The binder covers a patch of a protein-tyrosine-phosphatase from Sordariales where helices bearing nonpolar side chains lie beside loops and the edge of a strand, with acidic and basic residues scattered among them.

Target sequence: MTQLTSPHHDNVSISQIEPNLYLGNIESSFSIPCLISHGIAALVSVSSTHHPEWSRPANRKLVPKENHYQFIPCEDSPTQDILFCLENICDFIDAHIGVPSVQQILSEVKPGEDGEDVLRREMGRRRRVLVHCDEGASRSPAIVIAYLMRRDKRSLRAAMKEVRARRSCVKPNRSFVEQLRVWERVGYKVWEDKEKQVPAEGYKRWLDKRDRKVNNQICLSDG

The starting design is a helical minibinder of 65 residues: MTFLERVDASLPPLKRKIFRAFRKIISKLKDEIAKTSDGANKAELEDQLRYFQFNFSSFVKKVTA

This is the structural model for those sequences.
């Protein structure tokens, strides 16, 4: 068994959750050898700040920011709302690791090319997504668990168990676990409307509870 | 008649072409894995096999829904 033990590589931590979906720490998100060796072509960054390495030309070539990069400002804190963006993040992940439609495959057929050639080309493109946070233990696992729950209609318990089996350090904070329960209860749809102005009832209750905590702190400090 | 033979027989020509291509690639990867003894090389092939098997299952679900 070979481990990366050199000082140069000892901070990279990345786990394959399933063939096209990876969890990792912040170092995995900008390490060129890591991105290449795992075929990472899209990145979901769940972090409080941008990392300058993401803007380097080599990194932007591997993960173009326009369509292949999603930054989610997020603290690992009891009041951080992740429900707000879960629908969009899950859609982003699906767009980058989903099965190409028959229409997409057929539109790329070239003269004289058989089905095997088309499939190898379309499926051989880098179509793997890395979801990461600082340590890959709380924020980004919550996102991946949410994705698996919606995609497969799995319970929180089942999705958590699968993710932990692949990455043992996974332990989303208590608030994120509560929010994942909300995600399941609202049927993976946190907004009632297209304009995302009307939260689903279960999400509204969570927001009200969170806002009462924040307002209590403000009220106590008014003086 | 097996499930996959029934799917093959039921598909329109273009979808059948893609269905058969998936099966051929998967079969070739399984054969290649069986012939490979180098651990790193074998792990790469097994990763590719999981990728195609996962996507084949999704494709079959979509075309038979």
């Amino acid at each position: 068994m070979t481990q990366l033990t050199s000082p140069h590589h000892d901070n990279v931590s990345i786990s394959q959750i399933e063939p096209n979906l990876y969890l990792g720490n912040i170092e995995s998100s900008f390490s060129i050898p890591c991105l290449i060796s795992h075929g990472i072509a899209a990145l979901v960054s769940v972090s409080s700040t941008h990392h300058p390495e993401w803007s380097r030309p080599a990194n932007r070539k591997l993960v173009p920011k326009e369509n292949h990069y999603q930054f989610i400002p997020c603290e690992d804190s009891p009041t951080q709302d992740i429900l707000f963006c879960l629908e969009n993040i899950c859609d982003f992940i699906d767009a980058h690791i989903g099965v190409p439609s028959v229409q997409q495959i057929l539109s790329e057929v070239k003269p004289g090319e058989d089905g095997e050639d088309v499939l190898r080309r379309e499926m051989g493109r880098r179509r793997r997504v890395l979801v990461h946070c600082d340590e890959g233990a709380s924020r980004s696992p919550a996102i991946v668990i949410a994705y698996l729950m919606r995609r497969d209609k799995r319970s929180l318990r089942a999705a958590m168990k699968e993710v932990r089996a692949r990455r043992s350090c996974v332990k989303p904070n208590r608030s994120f676990v509560e929010q994942l329960r909300v995600w399941e209860r609202v049927g993976y749809k946190v907004w009632e409307d297209k304009e995302k102005q009307v939260p689903a009832e279960g999400y509204k209750r969570w927001l009200d509870k969170r806002d009462r905590k924040v307002n209590n702190q403000i009220c106590l400090s008014d003086g | 008649m097996t499930f996959l033979e029934r799917v093959d027989a039921s598909l329109p020509p273009l979808k059948r072409k893609i269905f058969r291509a998936f099966r051929k690639i998967i079969s070739k990867l399984k054969d290649e894995i069986a012939k490979t003894s180098d651990g790193a090389n074998k792990a790469e092939l097994e990763d590719q096999l999981r990728y195609f098997q996962f996507n084949f299952s999704s494709f079959v679900k979509k075309v038979t829904a």

All structures and binding outcomes described here come from computation, not measurement. Each variant makes one swap in the baseline, the best design so far. Swaps always refer to binder residues.

## Variant 1: R50Q

R50Q, in the binder's third helix, is computed to be neutral, and the start remains the baseline. Glutamine removes a positive charge while staying polar. Neither design can be placed reliably on the target, so there are no contacts to compare.

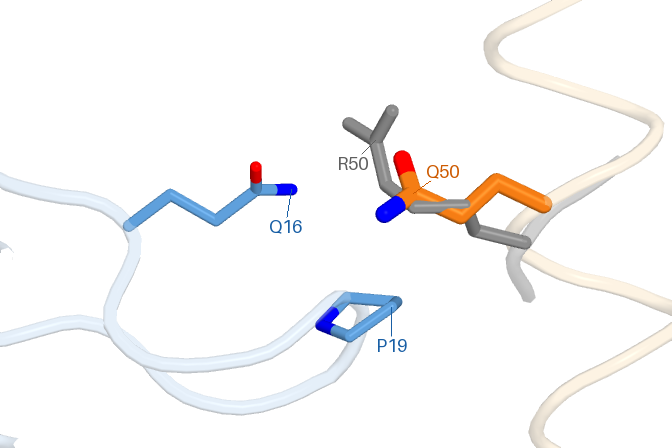
R50Q with target Gln16 and Pro19; in close-ups the old side chain is gray, the new one orange and target residues blue. The close-ups each come from a single predicted structure, whose polar contacts are dashed; the text follows the consensus of the predictions, so the two can differ.

## Variant 2: K28Y

With K28Y, in the second helix, the modelled interaction gets weaker, so Lys28 stays. A flexible, charged side chain becomes a bulky ring, but the binder's placement is too uncertain to show why that hurts.

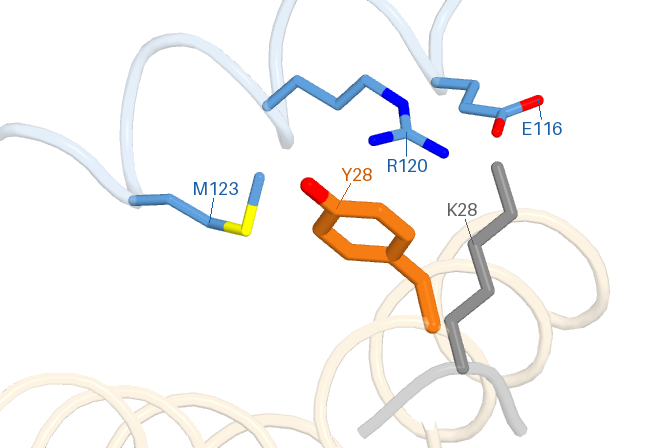
K28Y with target Glu116, Arg120 and Met123.

## Variant 3: Y51R

Y51R leaves the modelled interaction about the same and is not kept. This third-helix position trades an aromatic ring for a positive charge, with no dependable contacts before or after.

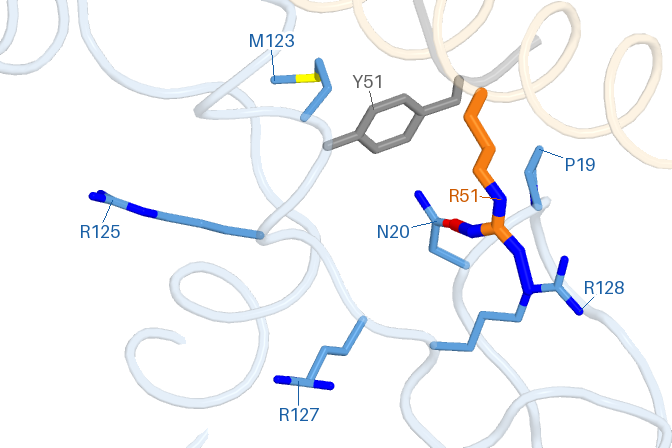
Y51R with target residues including Pro19, Asn20 and Met123.

## Variant 4: K24Y

K24Y is computed to be unfavorable, and the baseline keeps Lys24. It lies one helical turn from binder Lys28, so this face may prefer lysine to tyrosine, although the docking remains unresolved.

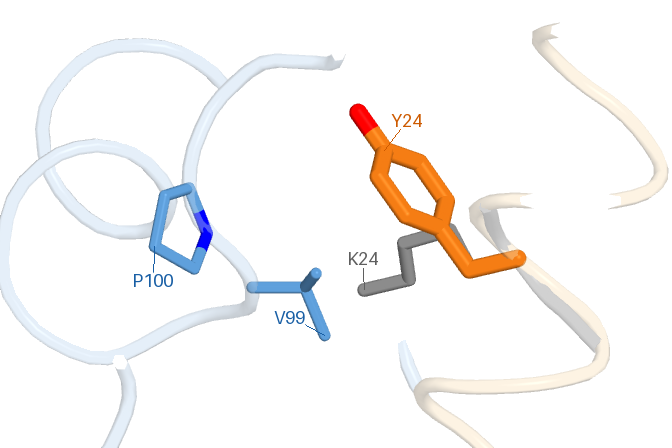
K24Y with target Val99 and Pro100, the old binder laid onto the new pose.

## Variant 5: A21V

The modelled interaction gets weaker with A21V, which is dropped. Valine is larger than alanine and branches near the backbone, which could crowd a neighbor or strain the second helix. No reliable contacts distinguish these possibilities.

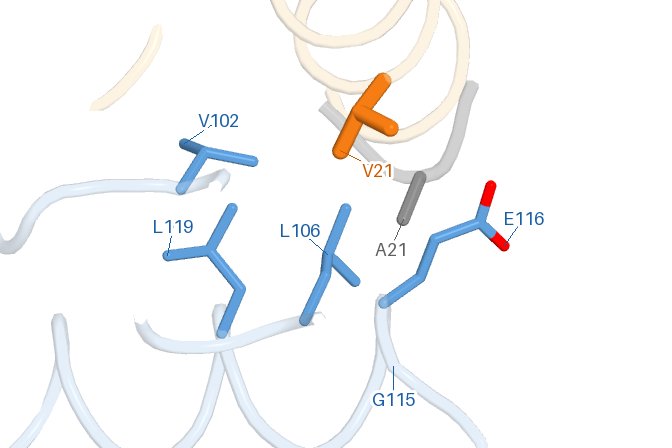
A21V with target residues including Gly115, Glu116 and Leu119.

## Variant 6: A21S

A21S is computed to make little difference, so Ala21 stays. The placement is still uncertain, but comparing serine with valine suggests that small size matters more here than polarity.

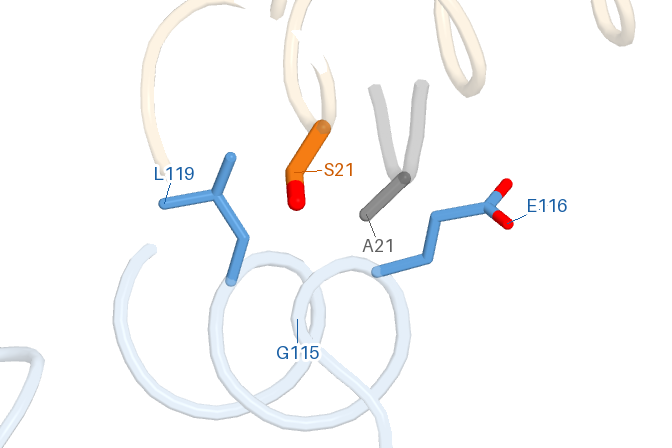
A21S with target Gly115, Glu116 and Leu119.

## Variant 7: D47H

With D47H the modelled interaction gets far stronger, and this variant becomes the baseline. The binder, poorly positioned with Asp47, now adopts a well-defined pose. From the third helix, His47 rests against target Pro19 and Arg128, and forms hydrogen bonds with the Pro19 backbone, Asn20 and Arg128. Histidine's flat ring can both donate and accept hydrogen bonds, which probably suits these polar loops.

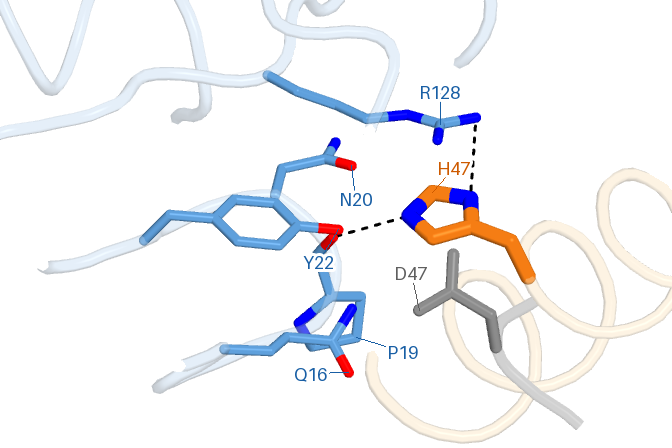
D47H with target residues including Pro19, Asn20 and Arg128.

## Variant 8: F22V

F22V is computed to be strongly unfavorable and is discarded. Phe22 reaches from the second helix to target Leu119 and Met123, whereas with valine the binder loses its defined placement. Valine is also nonpolar, but is probably too short to cover this greasy helical surface.

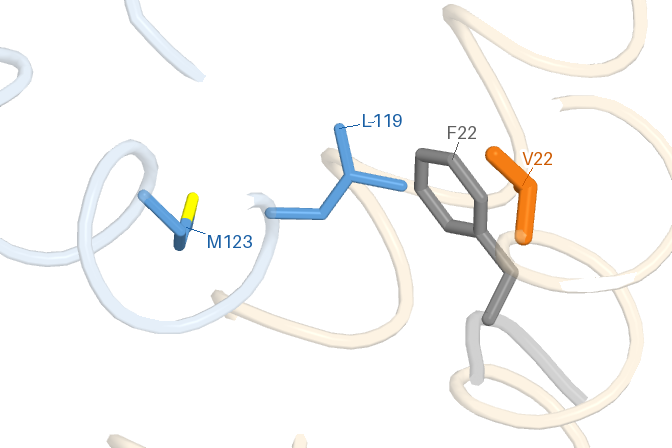
F22V with target Leu119 and Met123.

## Variant 9: E44W

E44W makes the modelled interaction far weaker, so Glu44 stays. This third-helix glutamate forms a salt bridge with target Arg128; with tryptophan, no trustworthy pose emerges. Losing the charge pair is a likely cause, though the added bulk may contribute.

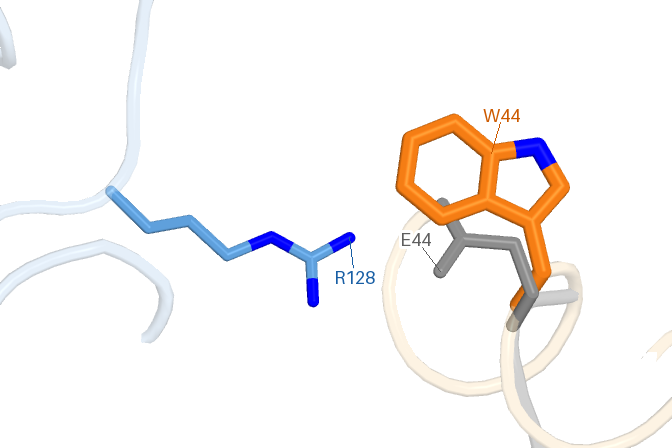
E44W with target Arg128, the variant laid onto the earlier design's pose.

## Variant 10: K17H

K17H is computed to be neutral and is not carried forward. Lys17, in the second helix, hydrogen-bonds to the backbone of target Glu113 and lies along Asp114 and Gly115. Histidine touches Gly115 and bonds to its backbone instead, so one backbone bond may substitute for another.

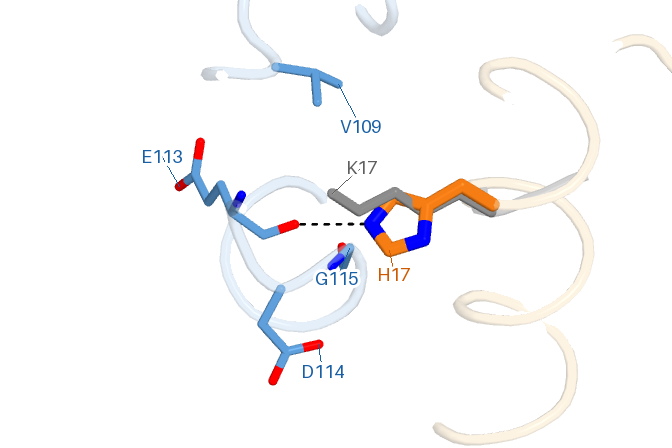
K17H with target Val109, Glu113, Asp114 and Gly115.

## Variant 11: K62E

K62E is computed to be favorable and joins the baseline. Lys62, late in the third helix, touches target Val102. Glutamate keeps that contact, adds target Ser101 and hydrogen-bonds to the Val102 backbone. Val102 lies at the start of a helix, where exposed backbone NH groups tend to disfavor positive charge, so lysine may be a poor match. Elsewhere, binder Phe52 gains contact with target Arg120, and binder Phe54 with target Val99.

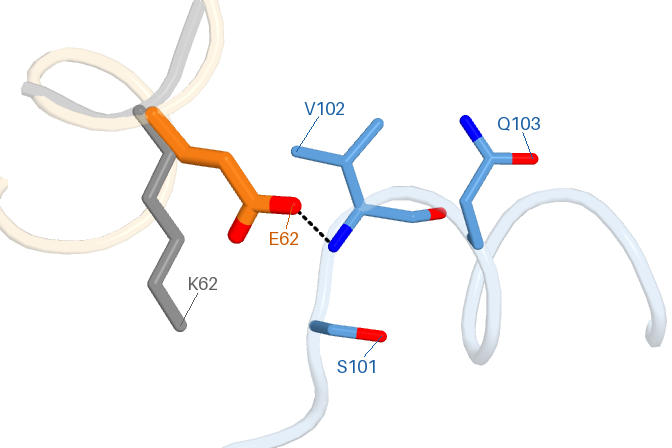
K62E with target Ser101, Val102 and Gln103.

## Variant 12: Y51G

The modelled interaction gets weaker with Y51G, and Tyr51 is retained. Tyrosine lies against target Pro19, Asn20, Met123 and Arg126 and hydrogen-bonds to the Met123 backbone. Glycine only grazes Pro19, and binder Phe22 also loses target Met123. Removing the side chain probably leaves a gap and may loosen the helix.

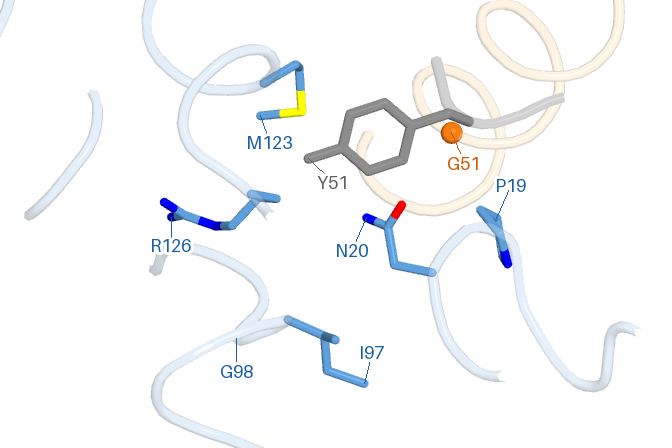
Y51G with target residues including Pro19, Asn20, Met123 and Arg126.

## Variant 13: H47A

H47A is computed to be highly unfavorable, so His47 stays. Alanine gives up the ring's packing and its hydrogen bonds to target Asn20 and Arg128, leaving only a faint touch on Arg128. Binder Glu44 also loses its salt bridge, and binder Tyr51 parts from target Pro19 and Arg126, suggesting that histidine helps seat its neighbors.

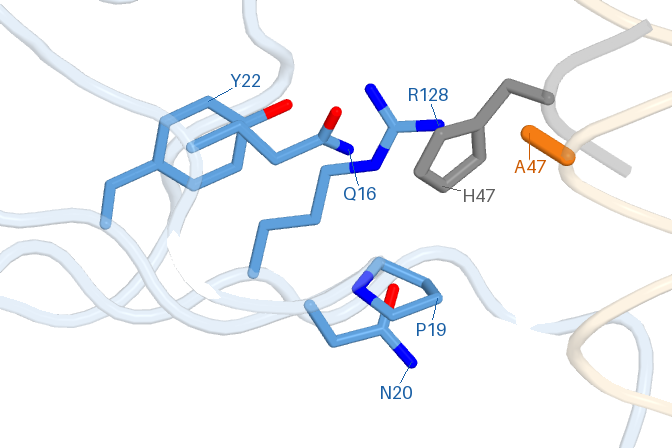
H47A with target residues including Pro19, Asn20 and Arg128.

## Variant 14: F54R

With F54R the modelled interaction gets weaker, and the swap is set aside. Phe54, in the third helix, covers target Glu18, Pro19 and Val99. Arginine instead forms a salt bridge with target Asp152 but comes close to the positive Arg151.

Other contacts shift too. Binder Gln48 meets target Met123, and binder Tyr51 and Asn55 meet target Val99, while binder Lys15, Phe22 and Glu44 lose target Val102, Met123 and Arg128, respectively. Repulsion and lost contacts appear to outweigh the gains.

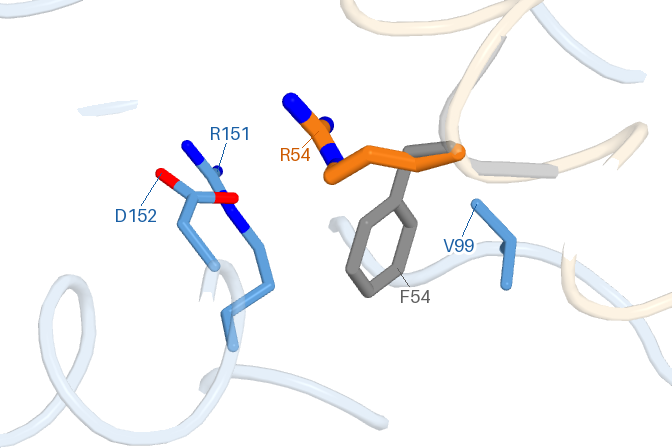
F54R with target Val99, Arg151 and Asp152, the old binder laid onto the new pose.

## Variant 15: Y51E

Y51E leaves the modelled interaction essentially unchanged, and the baseline keeps tyrosine. The ring's broad packing and backbone hydrogen bond give way to a hydrogen bond with target Asn20 and a salt bridge with target Arg126. These polar contacts seem to compensate in a way that glycine cannot.

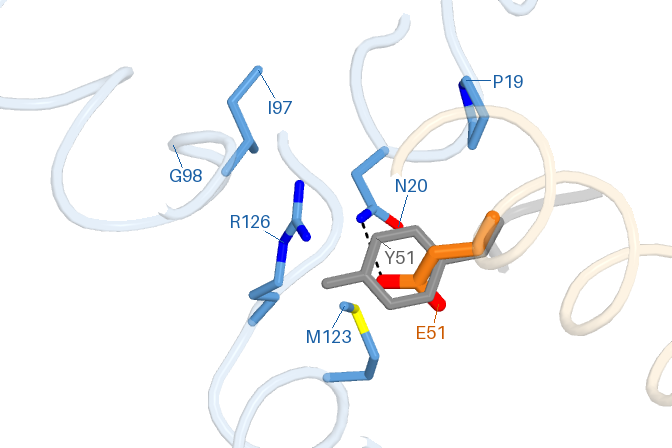
Y51E with target residues including Asn20, Met123 and Arg126.

## Variant 16: H47N

H47N is computed to be unfavorable and is not adopted. Asparagine still touches target Pro19 but lacks histidine's hydrogen bonds to Asn20 and Arg128. Binder Phe52 also loses target Arg120, and binder Phe54 loses target Glu18 and Pro19. Polarity alone seems insufficient without the ring's reach and geometry.

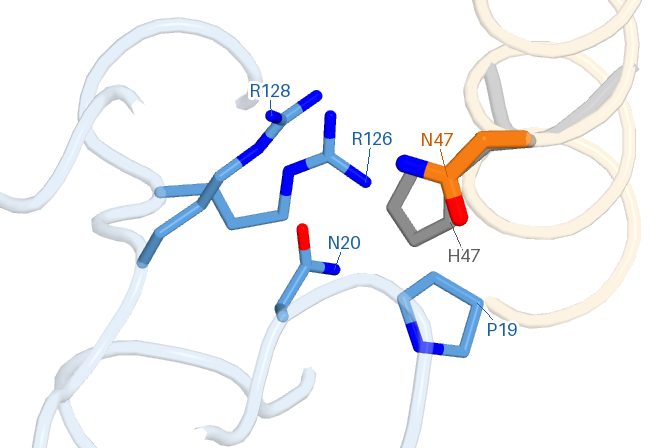
H47N with target Pro19, Asn20, Arg126 and Arg128, the old binder laid onto the new pose.

## Variant 17: F22Y

The modelled interaction gets stronger with F22Y, which enters the baseline. Before the swap, Phe22 contacts target Ile105, Leu119 and Met123; tyrosine keeps only Leu119. Binder Gln48 gains target Met123 as binder Asn55 loses it, and binder His47 and Tyr51 no longer press against target Pro19. These contacts do not explain the improvement.

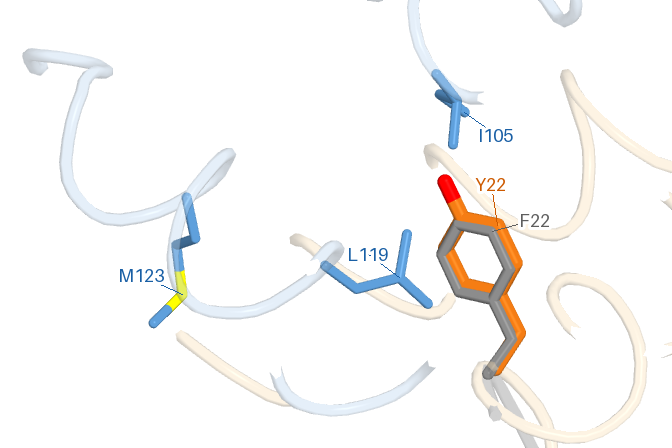
F22Y with target Ile105, Leu119 and Met123.

## Variant 18: E62L

E62L is computed to be neutral, so Glu62 stays. Leucine touches target Val102 but gives up the backbone hydrogen bond and the Ser101 contact, and binder Ile18 loses target Leu119. The hydrogen bond thus looks dispensable, and the benefit of K62E may come partly from removing lysine's charge.

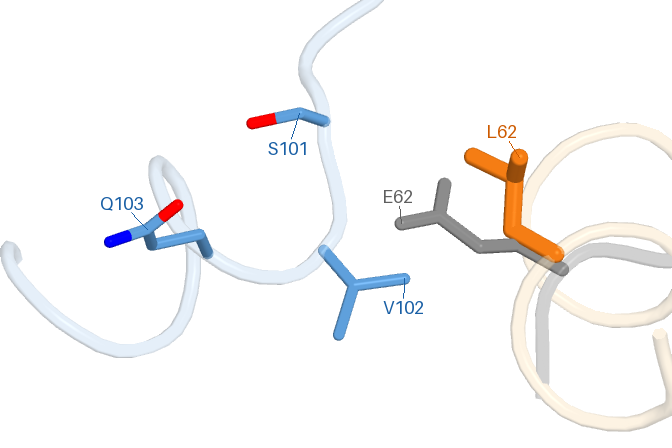
E62L with target Ser101, Val102 and Gln103.

## The best design

The best design carries D47H+K62E+F22Y. Its modelled interaction is far stronger than that of the start, and its interface is predicted with confidence.

Final sequence: MTFLERVDASLPPLKRKIFRAYRKIISKLKDEIAKTSDGANKAELEHQLRYFQFNFSSFVKEVTA

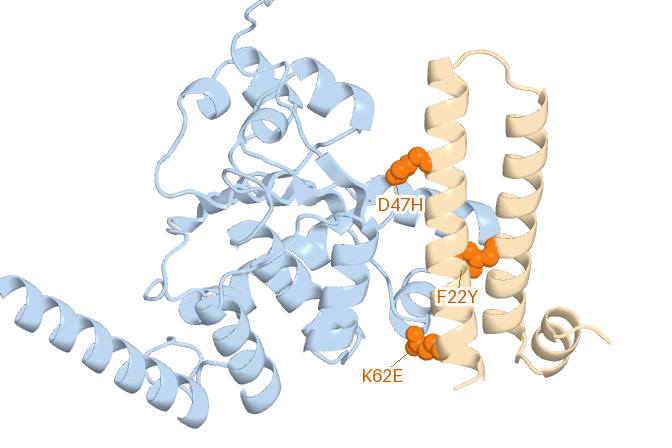
The whole final complex, with the target pale blue, the binder pale orange and the side chains changed by D47H+K62E+F22Y as orange spheres.

## What this target wants

On the binder's third helix, the predictions favor histidine at 47, hydrogen-bonded to target Pro19, Asn20 and Arg128, with glutamate at 44 pairing with the same arginine. Position 54 prefers phenylalanine to arginine. Position 51 needs a side chain that reaches the target, with tyrosine and glutamate faring alike, and position 62 accepts glutamate or leucine beside target Val102.

On the second helix, they favor an aromatic ring at 22 against target Leu119, preferably tyrosine, and a small residue at 21, which sits against target Gly115 and Glu116 in the final model. Binder Lys24 and Lys28 both form salt bridges with Glu116 there, a plausible reason to keep them positive.

The predictions argue against valine at 21 or 22, aromatic rings in place of the charges at 24, 28 or 44, glycine at 51, and positive charge at 54 or 62. At 47, aspartate, alanine and asparagine all fall short of histidine.